Student: The target is ribosomal protein bL21 from a Candidatus Kuenenbacteria bacterium: MSKIAVVRTGGKQYVVKEKDTIKAEKLNLNVGDKLDLEVLMLGEEDGSKVEVGQPVLSTKSKAKVVEQGRAKKIRVVHYKNKTRQHKVYGHRQPFTKLEIESLG

The starting binder is a nanobody, numbered sequentially: QVKLQESGGGLVQPGGSLRLSCASSVPGVIWLYMGWYRQAPGKQRELVAGIFSFGYKSYADSVKGRFTISRDDAKNTVFLQMNSLTTEDTAVYYCNANILLGDRTAIYWGQGTQVTVSS

The predicted pose of the binder on its target:
């Protein structure tokens, strides 16, 4: 059975196995840089050897930055007066894609 | 004392379906993981399917696409829907849970329910 973890970064939690990628809130790091992620829960996929943090475990998950980017543009439509044209605004959320190298 | 009780086993023809249930005898426990194992005569017990409290599900390769694990949080019950059964699925099916008790975890097993797939 492979290991599974709940990790936390940027105030969000992710369920991961080794080699998973996640899109996290932007981090000021370069592609190829490595970092530690907090581990909230760690165990085997069969439910054995489950460890639960209080709130975090002492071990850390290792990850590598594989991409810095922005999400696809989302269309934001604003209607003003029935005789006015609507405006479309682009918003692209910055993100950092991380590859999980180890779980803890 | 936590007790796990399985139900839903029985005799079924190949291609048929069964739904297993596992419930805790003690309300208010925090389940970190619940799973189903099975053991056929002369074989080692093997994982069939499991579900973590955070929603992650796992399945043995031999049952993927045929079996579905699910959980009813309101009733503290886990289910295993078994479709397209074959004689190779004949076994005693055991419920397993990893439960948080205070700051410690504990593993509990049910007594098992027989599933027999036969013409």
């Amino acid at each position: 059975m492979s290991k599974i973890a709940v990790v936390r970064t940027g105030g969000k939690q992710y369920v991961v196995k080794e080699k998973d990628t996640i899109k996290a809130e932007k981090l000021n790091l370069n592609v190829g840089d490595k970092l530690d992620l907090e581990v909230l829960m760690l165990g085997e996929e069969d439910g054995s050897k489950v460890e639960v943090g209080q709130p975090v475990l002492s071990t850390k998950s290792k990850a590598k930055v594989v991409e810095q980017g922005r999400a696809k543009k989302i269309r934001v439509v604003h209607y003003k007066n029935k005789t006015r044209q609507h405006k479309v605004y682009g918003h692209r959320q910055p993100f950092t894609k991380l590859e999980i190298e180890s779980l803890g | 004392q936590v007790k796990l009780q399985e139900s839903g086993g029985g005799l079924v023809q190949p291609g048929g379906s069964l739904r297993l249930s596992c419930a805790s005898s003690v309300p208010g426990v925090i389940w970190l993981y619940m799973g189903w194992y099975r053991q056929a005569p002369g074989k080692q017990r093997e994982l069939v399917a499991g579900i973590f409290s955070f929603g992650y599900k796992s399945y043995a390769d031999s049952v993927k696409g045929r079996f579905t694990i699910s959980r009813d949080d309101a009733k503290n019950t886990v289910f295993l829907q078994m479709n397209s059964l074959t004689t190779e699925d004949t076994a005693v099916y055991y419920c397993n849970a990893n439960i948080l008790l205070g700051d410690r975890t504990a593993i509990y097993w049910g007594q098992g329910t027989q599933v027999t797939v036969s013409s």

Where do they meet?

Tutor: The binder's CDR2 covers the target's hydrophobic Ile4, Val6, Val15 and Met41. CDR1, CDR3 and two framework residues meet a target loop carrying Asp46, Gly47, Val50 and Val52. All structures and binding effects here are computed, and none has been checked experimentally.

Student: The binder's Phe54 touches all four residues of that hydrophobic patch. What does F54N do?

Tutor: It is expected to hurt. The binder cannot be placed reliably, perhaps because this pose depends on the ring covering the patch.

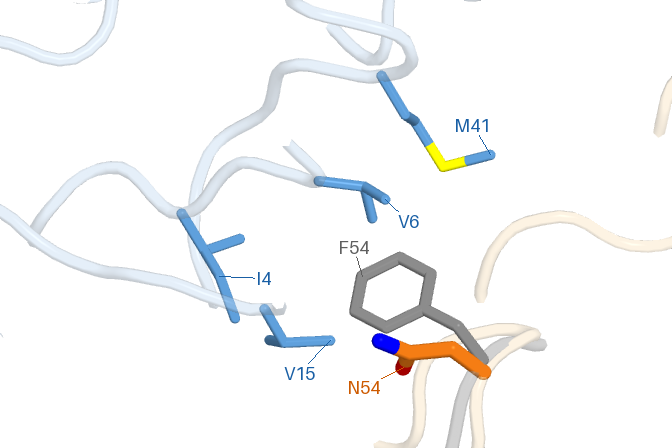
F54N beside target Ile4, Val6, Val15 and Met41, with the old side chain gray, the new one orange and the target blue. Only one of the repeated predictions is pictured each time, with dashes for its possible hydrogen bonds; only those that persist from model to model count as bonds in the text.

Student: Tyr56 lies against target Ile4, Val15 and Glu45, hydrogen-bonding to Lys17 and Glu45. What about Y56I?

Tutor: It is inferior by the score, and its placement is uncertain. Isoleucine cannot make those hydrogen bonds, which may be why.

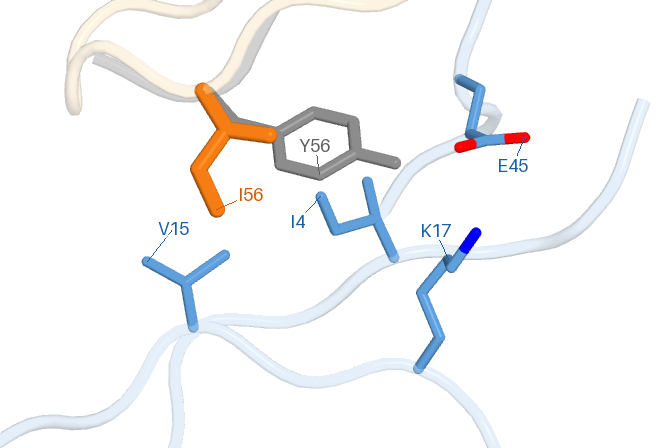
Y56I with target Ile4, Val15, Lys17 and Glu45.

Student: Asn98 in CDR3 hydrogen-bonds to the target's Gly47 backbone and touches Val50. And N98Y?

Tutor: That is expected to hurt, with no dependable pose. The larger ring may not fit this arrangement.

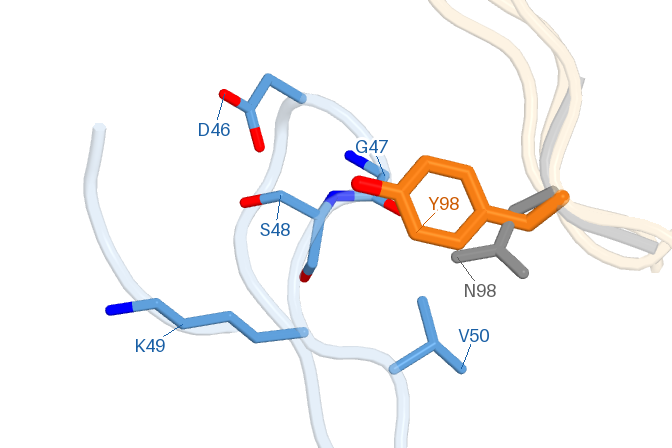
N98Y beside the target loop from Asp46 to Val50.

Student: Phe52 in CDR2 contacts target Ile4, Glu45 and Gly47. How does F52W fare?

Tutor: It is expected to help and becomes the incumbent, the design to beat. Tryptophan keeps those contacts, adds target Met41 and Val50, and hydrogen-bonds to the Glu45 backbone. A broader ring with an NH donor seems to suit this border between nonpolar and polar surface.

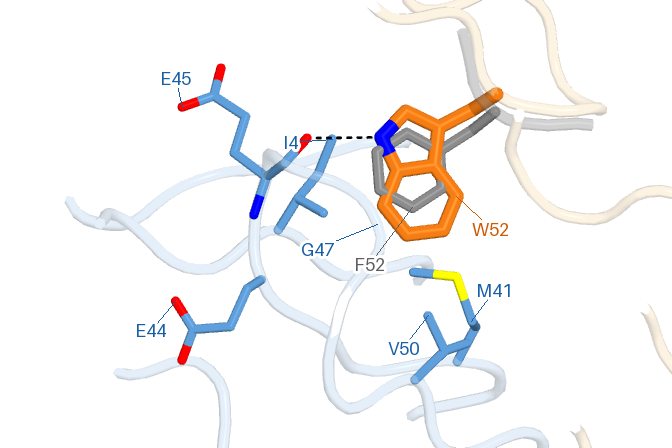
F52W with target Ile4, Met41, Glu45, Gly47 and Val50.

Student: Leu100 in CDR3 has no consistent target contact. Does L100I matter?

Tutor: It is inferior by the score. Ile100 also makes no lasting contact, and the binder's Leu32 gains target Val50, so the contacts offer no explanation.

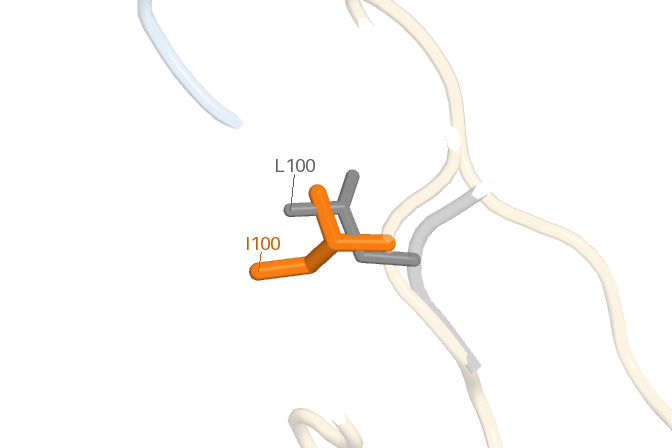
L100I, with no target residue near enough to draw.

Student: Thr105 in CDR3 only grazes target Val50 and Val52. What of T105I?

Tutor: It is expected to hurt badly, leaving the pose unresolved. Isoleucine may be too long for the space.

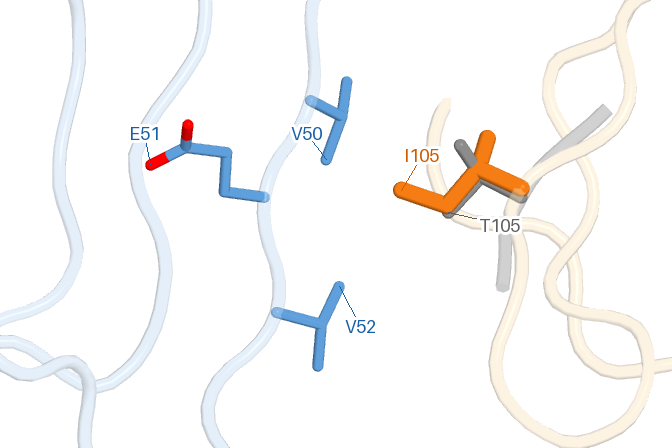
T105I near target Val50, Glu51 and Val52.

Student: Tyr56 now touches target Ile4 and Glu45, still bonding to Lys17 and Glu45. What does Y56I do alongside Trp52?

Tutor: Again it is inferior by the score, without a trustworthy pose. Tyrosine's mix of ring and hydroxyl probably matters here.

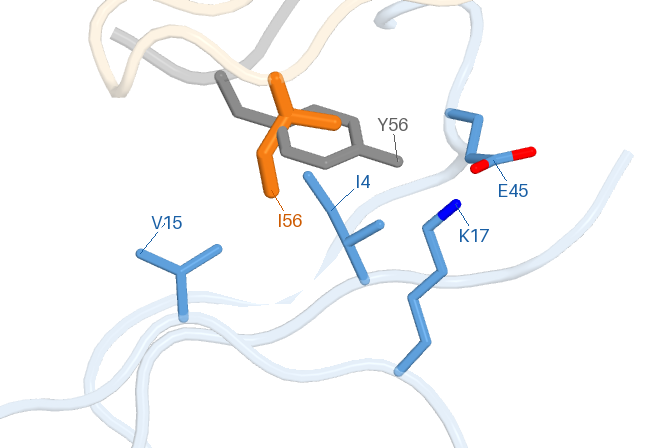
Y56I among target Ile4, Val15, Lys17 and Glu45.

Student: Asn98 keeps its target Gly47 and Val50 contacts, and Asp103's backbone hydrogen-bonds to target Gln54. What about N98G+D103G?

Tutor: The pair is far inferior by the score, and no clear pose emerges. Two glycines could loosen CDR3, but neither can be blamed separately.

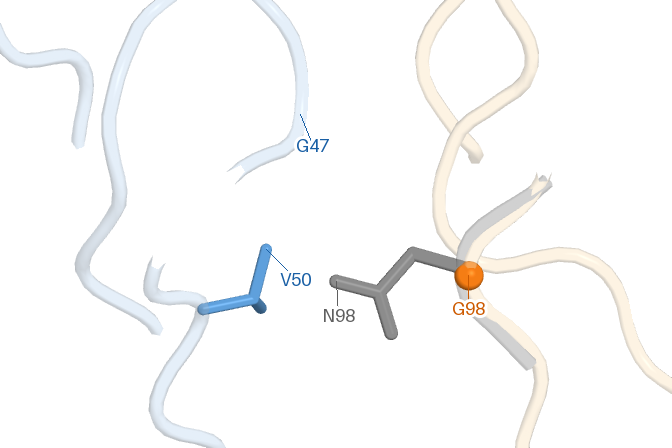
N98G with target Gly47 and Val50.

Student: Tyr33 in CDR1 rests on target Asp46 and Gly47, bonding to the Asp46 backbone, while Phe54 covers the hydrophobic patch. And Y33R+F54H?

Tutor: Together they are expected to hurt greatly, and the binder's position becomes doubtful. Histidine may cover the patch poorly, though this round cannot separate the mutations.

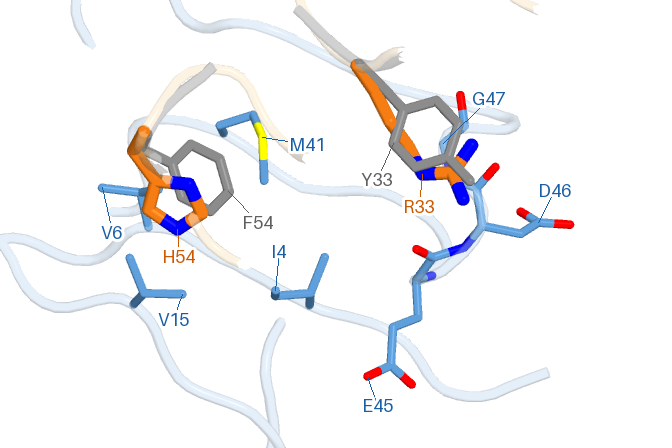
Y33R+F54H with target Ile4, Val6, Val15, Met41 and Glu45 through Gly47.

Student: From those same Tyr33 contacts, with Thr105 skimming target Val50 and Val52, what does Y33R+T105V give?

Tutor: A design superior by the score, so both carry forward. Arg33 keeps tyrosine's contacts and adds a bond to the target's Glu45 backbone, which Trp52 loses. Val105 settles against target Val50. Arginine plausibly suits the acidic loop, and valine offers a nonpolar surface of threonine's size, but their shares are unknown.

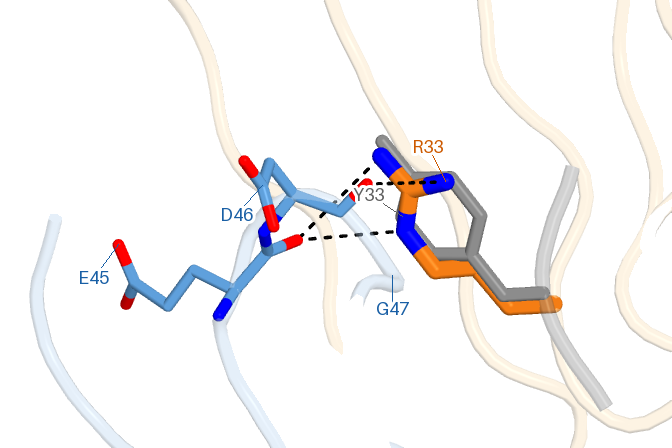
Y33R beside target Glu45, Asp46 and Gly47.

Student: Leu100 now brushes target Val52. What about L100Y?

Tutor: It is level by the score, so leucine stays. Tyrosine lies against that valine, apparently adding little.

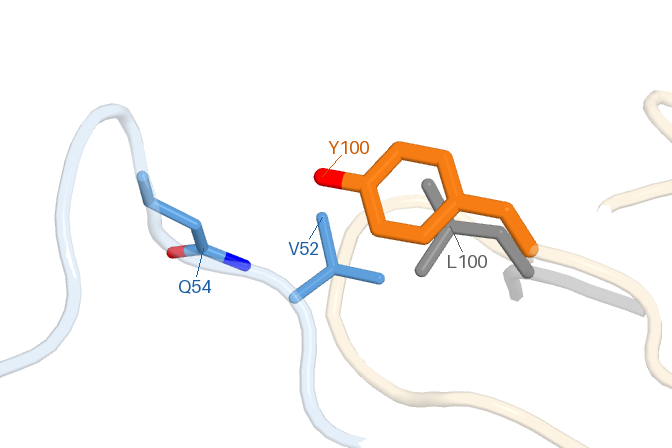
L100Y near target Val52 and Gln54.

Student: Asn98 still bonds to the target's Gly47 backbone. What does N98Y do in this incumbent?

Tutor: Here it is expected to help, and it is kept. The pose shifts, putting Tyr98 against target Met41, Val50 and Val52. The binder's Leu32 trades target Val52 for Val6 and Met41, while Arg33 loses its packing against Asp46 and Gly47. The mutations kept since the earlier attempt presumably let the ring reach this hydrophobic surface.

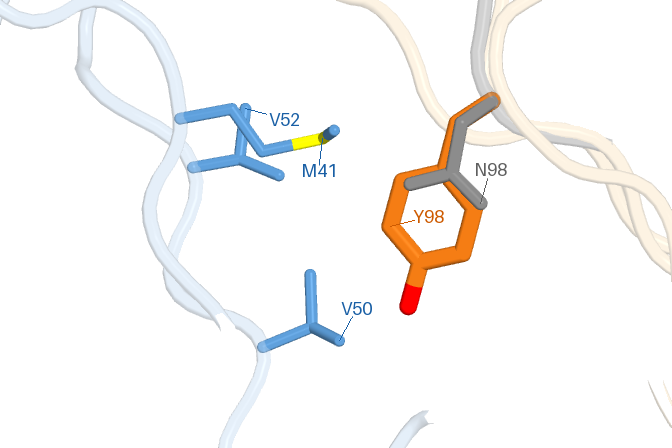
N98Y with target Met41, Val50 and Val52.

Student: Arg33 retains a hydrogen bond to the target's Asp46 backbone. And R33D?

Tutor: It is expected to hurt severely, with no convincing pose. Aspartate cannot donate that bond and is probably repelled by target Glu45 and Asp46.

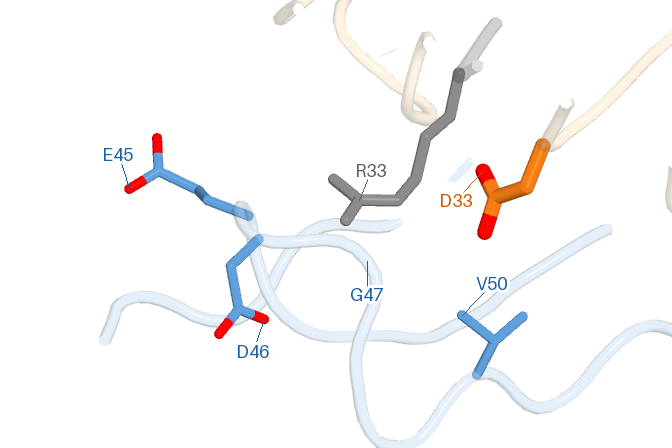
R33D near target Glu45, Asp46, Gly47 and Val50.

Student: Tyr98 sits against target Met41, Val50 and Val52. How does Y98K compare?

Tutor: It is far inferior by the score. The pose moves, Lys98 touches only target Gly47, and Leu32 leaves Val6 and Met41. A charged chain likely replaces the ring poorly on this nonpolar surface.

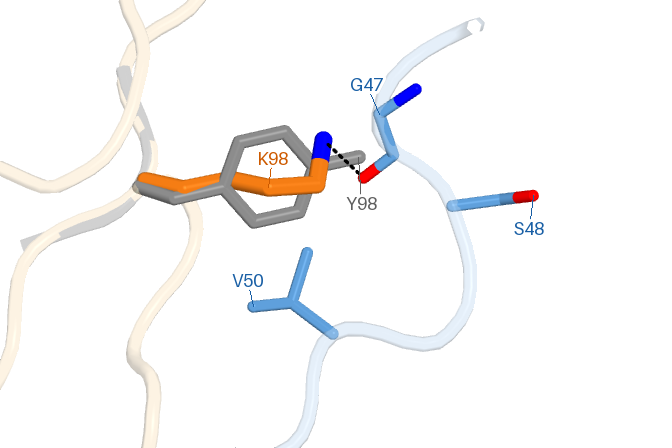
Y98K with target Gly47, Ser48 and Val50.

Student: Val105 now contacts target Met41 and Val52. What about V105A?

Tutor: That is expected to hurt a great deal, and the docking is unreliable. Alanine probably leaves a gap. With isoleucine's earlier result, this suggests a narrow size preference, though the poses differed.

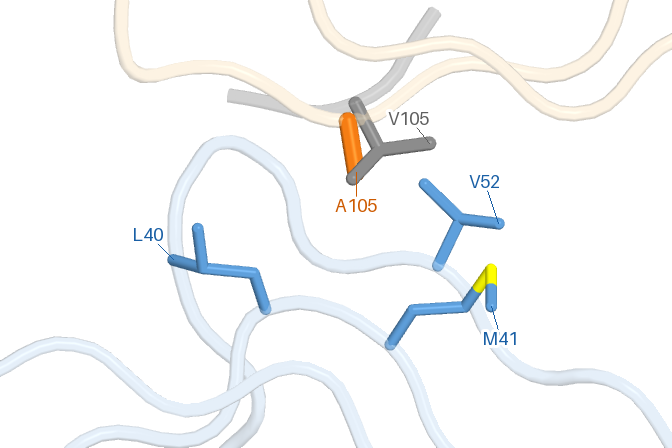
V105A with target Leu40, Met41 and Val52.

Student: Phe54 now touches target Ile4, Val15 and Lys17. What does F54N do from here?

Tutor: It is superior by the score and joins the incumbent. Asn54 touches target Val15 and hydrogen-bonds to its backbone, while Trp52 also gains Val15. The ring had already left Val6 and Met41, so losing it probably costs less than at the start, and an amide can use the strand's backbone.

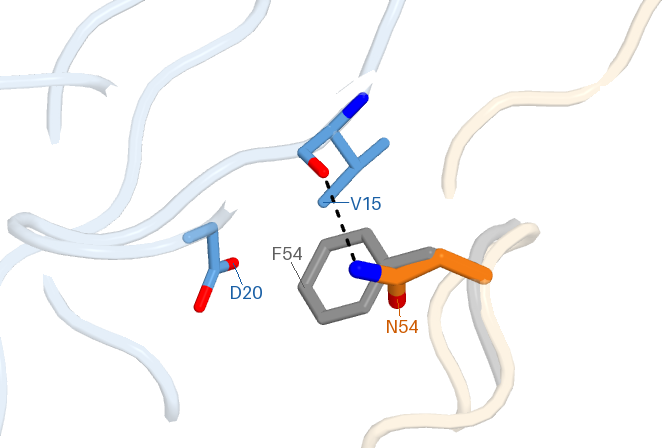
F54N with target Val15 and Asp20.

Student: Leu100 now lies against target Gln13. And L100I?

Tutor: No change is expected, and leucine remains. Isoleucine makes the same contact, so the branching seems unimportant in this pose.

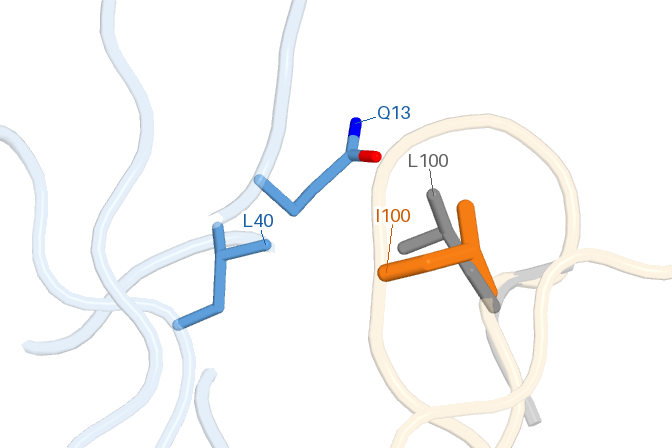
L100I near target Gln13 and Leu40.

Student: Leu32 in CDR1 touches target Val6, and Leu100 touches Gln13. What about L32I+L100I?

Tutor: The combination is expected to hurt. Both contacts persist, but Tyr98 loses a hydrogen bond it had formed to the target's Gly47 backbone, while gaining Val52. Since L100I alone was neutral, L32I is the likelier cause, perhaps by nudging Tyr98.

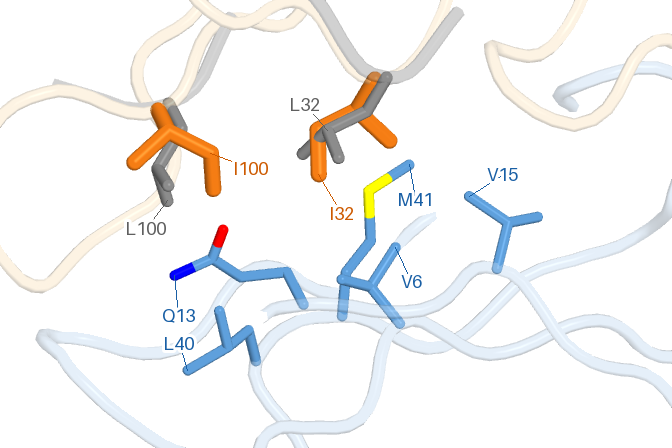
L32I+L100I with target Val6, Gln13, Val15, Leu40 and Met41.

Student: Trp52 contacts target Ile4, Val15, Met41 and Glu45, and again bonds to the Glu45 backbone. What does W52E do?

Tutor: It is far inferior by the score, lacking a credible pose. Glutamate removes the ring and puts negative charge near target Glu44 and Glu45, both probably costly.

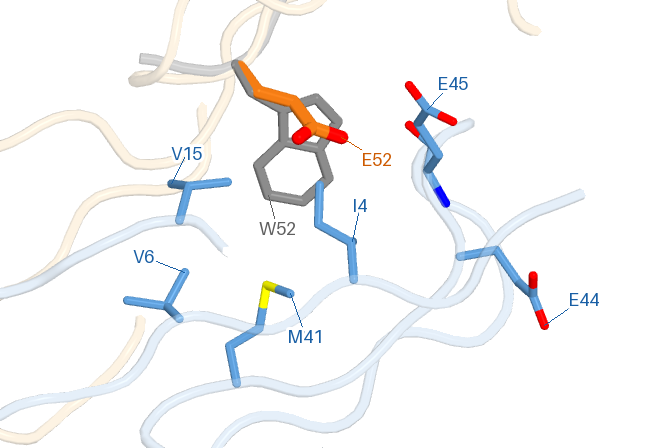
W52E with target Ile4, Val6, Val15, Met41, Glu44 and Glu45.

Student: Which design comes out best?

Tutor: The one carrying Y33R+F52W+F54N+N98Y+T105V, which is far superior to the start by the score and has a confidently modeled interface: QVKLQESGGGLVQPGGSLRLSCASSVPGVIWLRMGWYRQAPGKQRELVAGIWSNGYKSYADSVKGRFTISRDDAKNTVFLQMNSLTTEDTAVYYCNAYILLGDRVAIYWGQGTQVTVSS

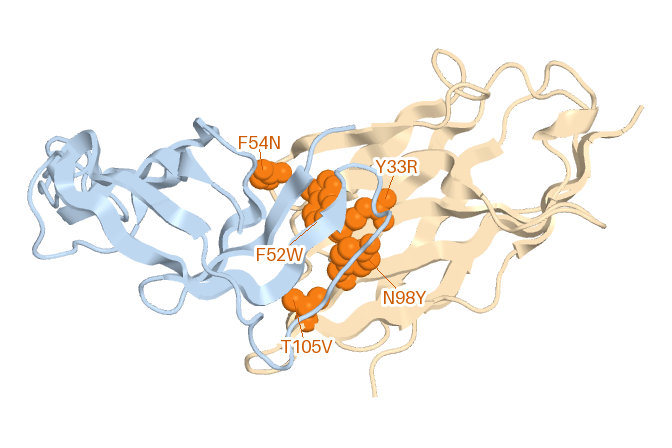
The final complex, with the target pale blue, the binder pale orange and the mutated side chains as orange spheres.

Student: So what does this target want from a binder?

Tutor: The predictions favor a hydrophobic center with hydrogen bonds around it. The binder's Trp52 and Tyr98 supply large rings over target Ile4, Val15, Met41 and Val50, and bond to the Glu45 and Gly47 backbones. A medium-sized Val105 meets target Leu40 and Val52, and Leu32 covers Val6.

At the rim, they favor a donor such as Arg33 toward the target's Asp46 backbone, Asn54 against its Val15 backbone, and Tyr56 reaching its Asp20. Position 100 appears fairly tolerant in the later poses.

They disfavor acidic residues at binder positions 33 and 52, lysine at 98, isoleucine at 56 and probably 32, and alanine or isoleucine at 105. Context matters too: Tyr98 and Asn54 are each expected to hurt in the starting design and help only after other positions change.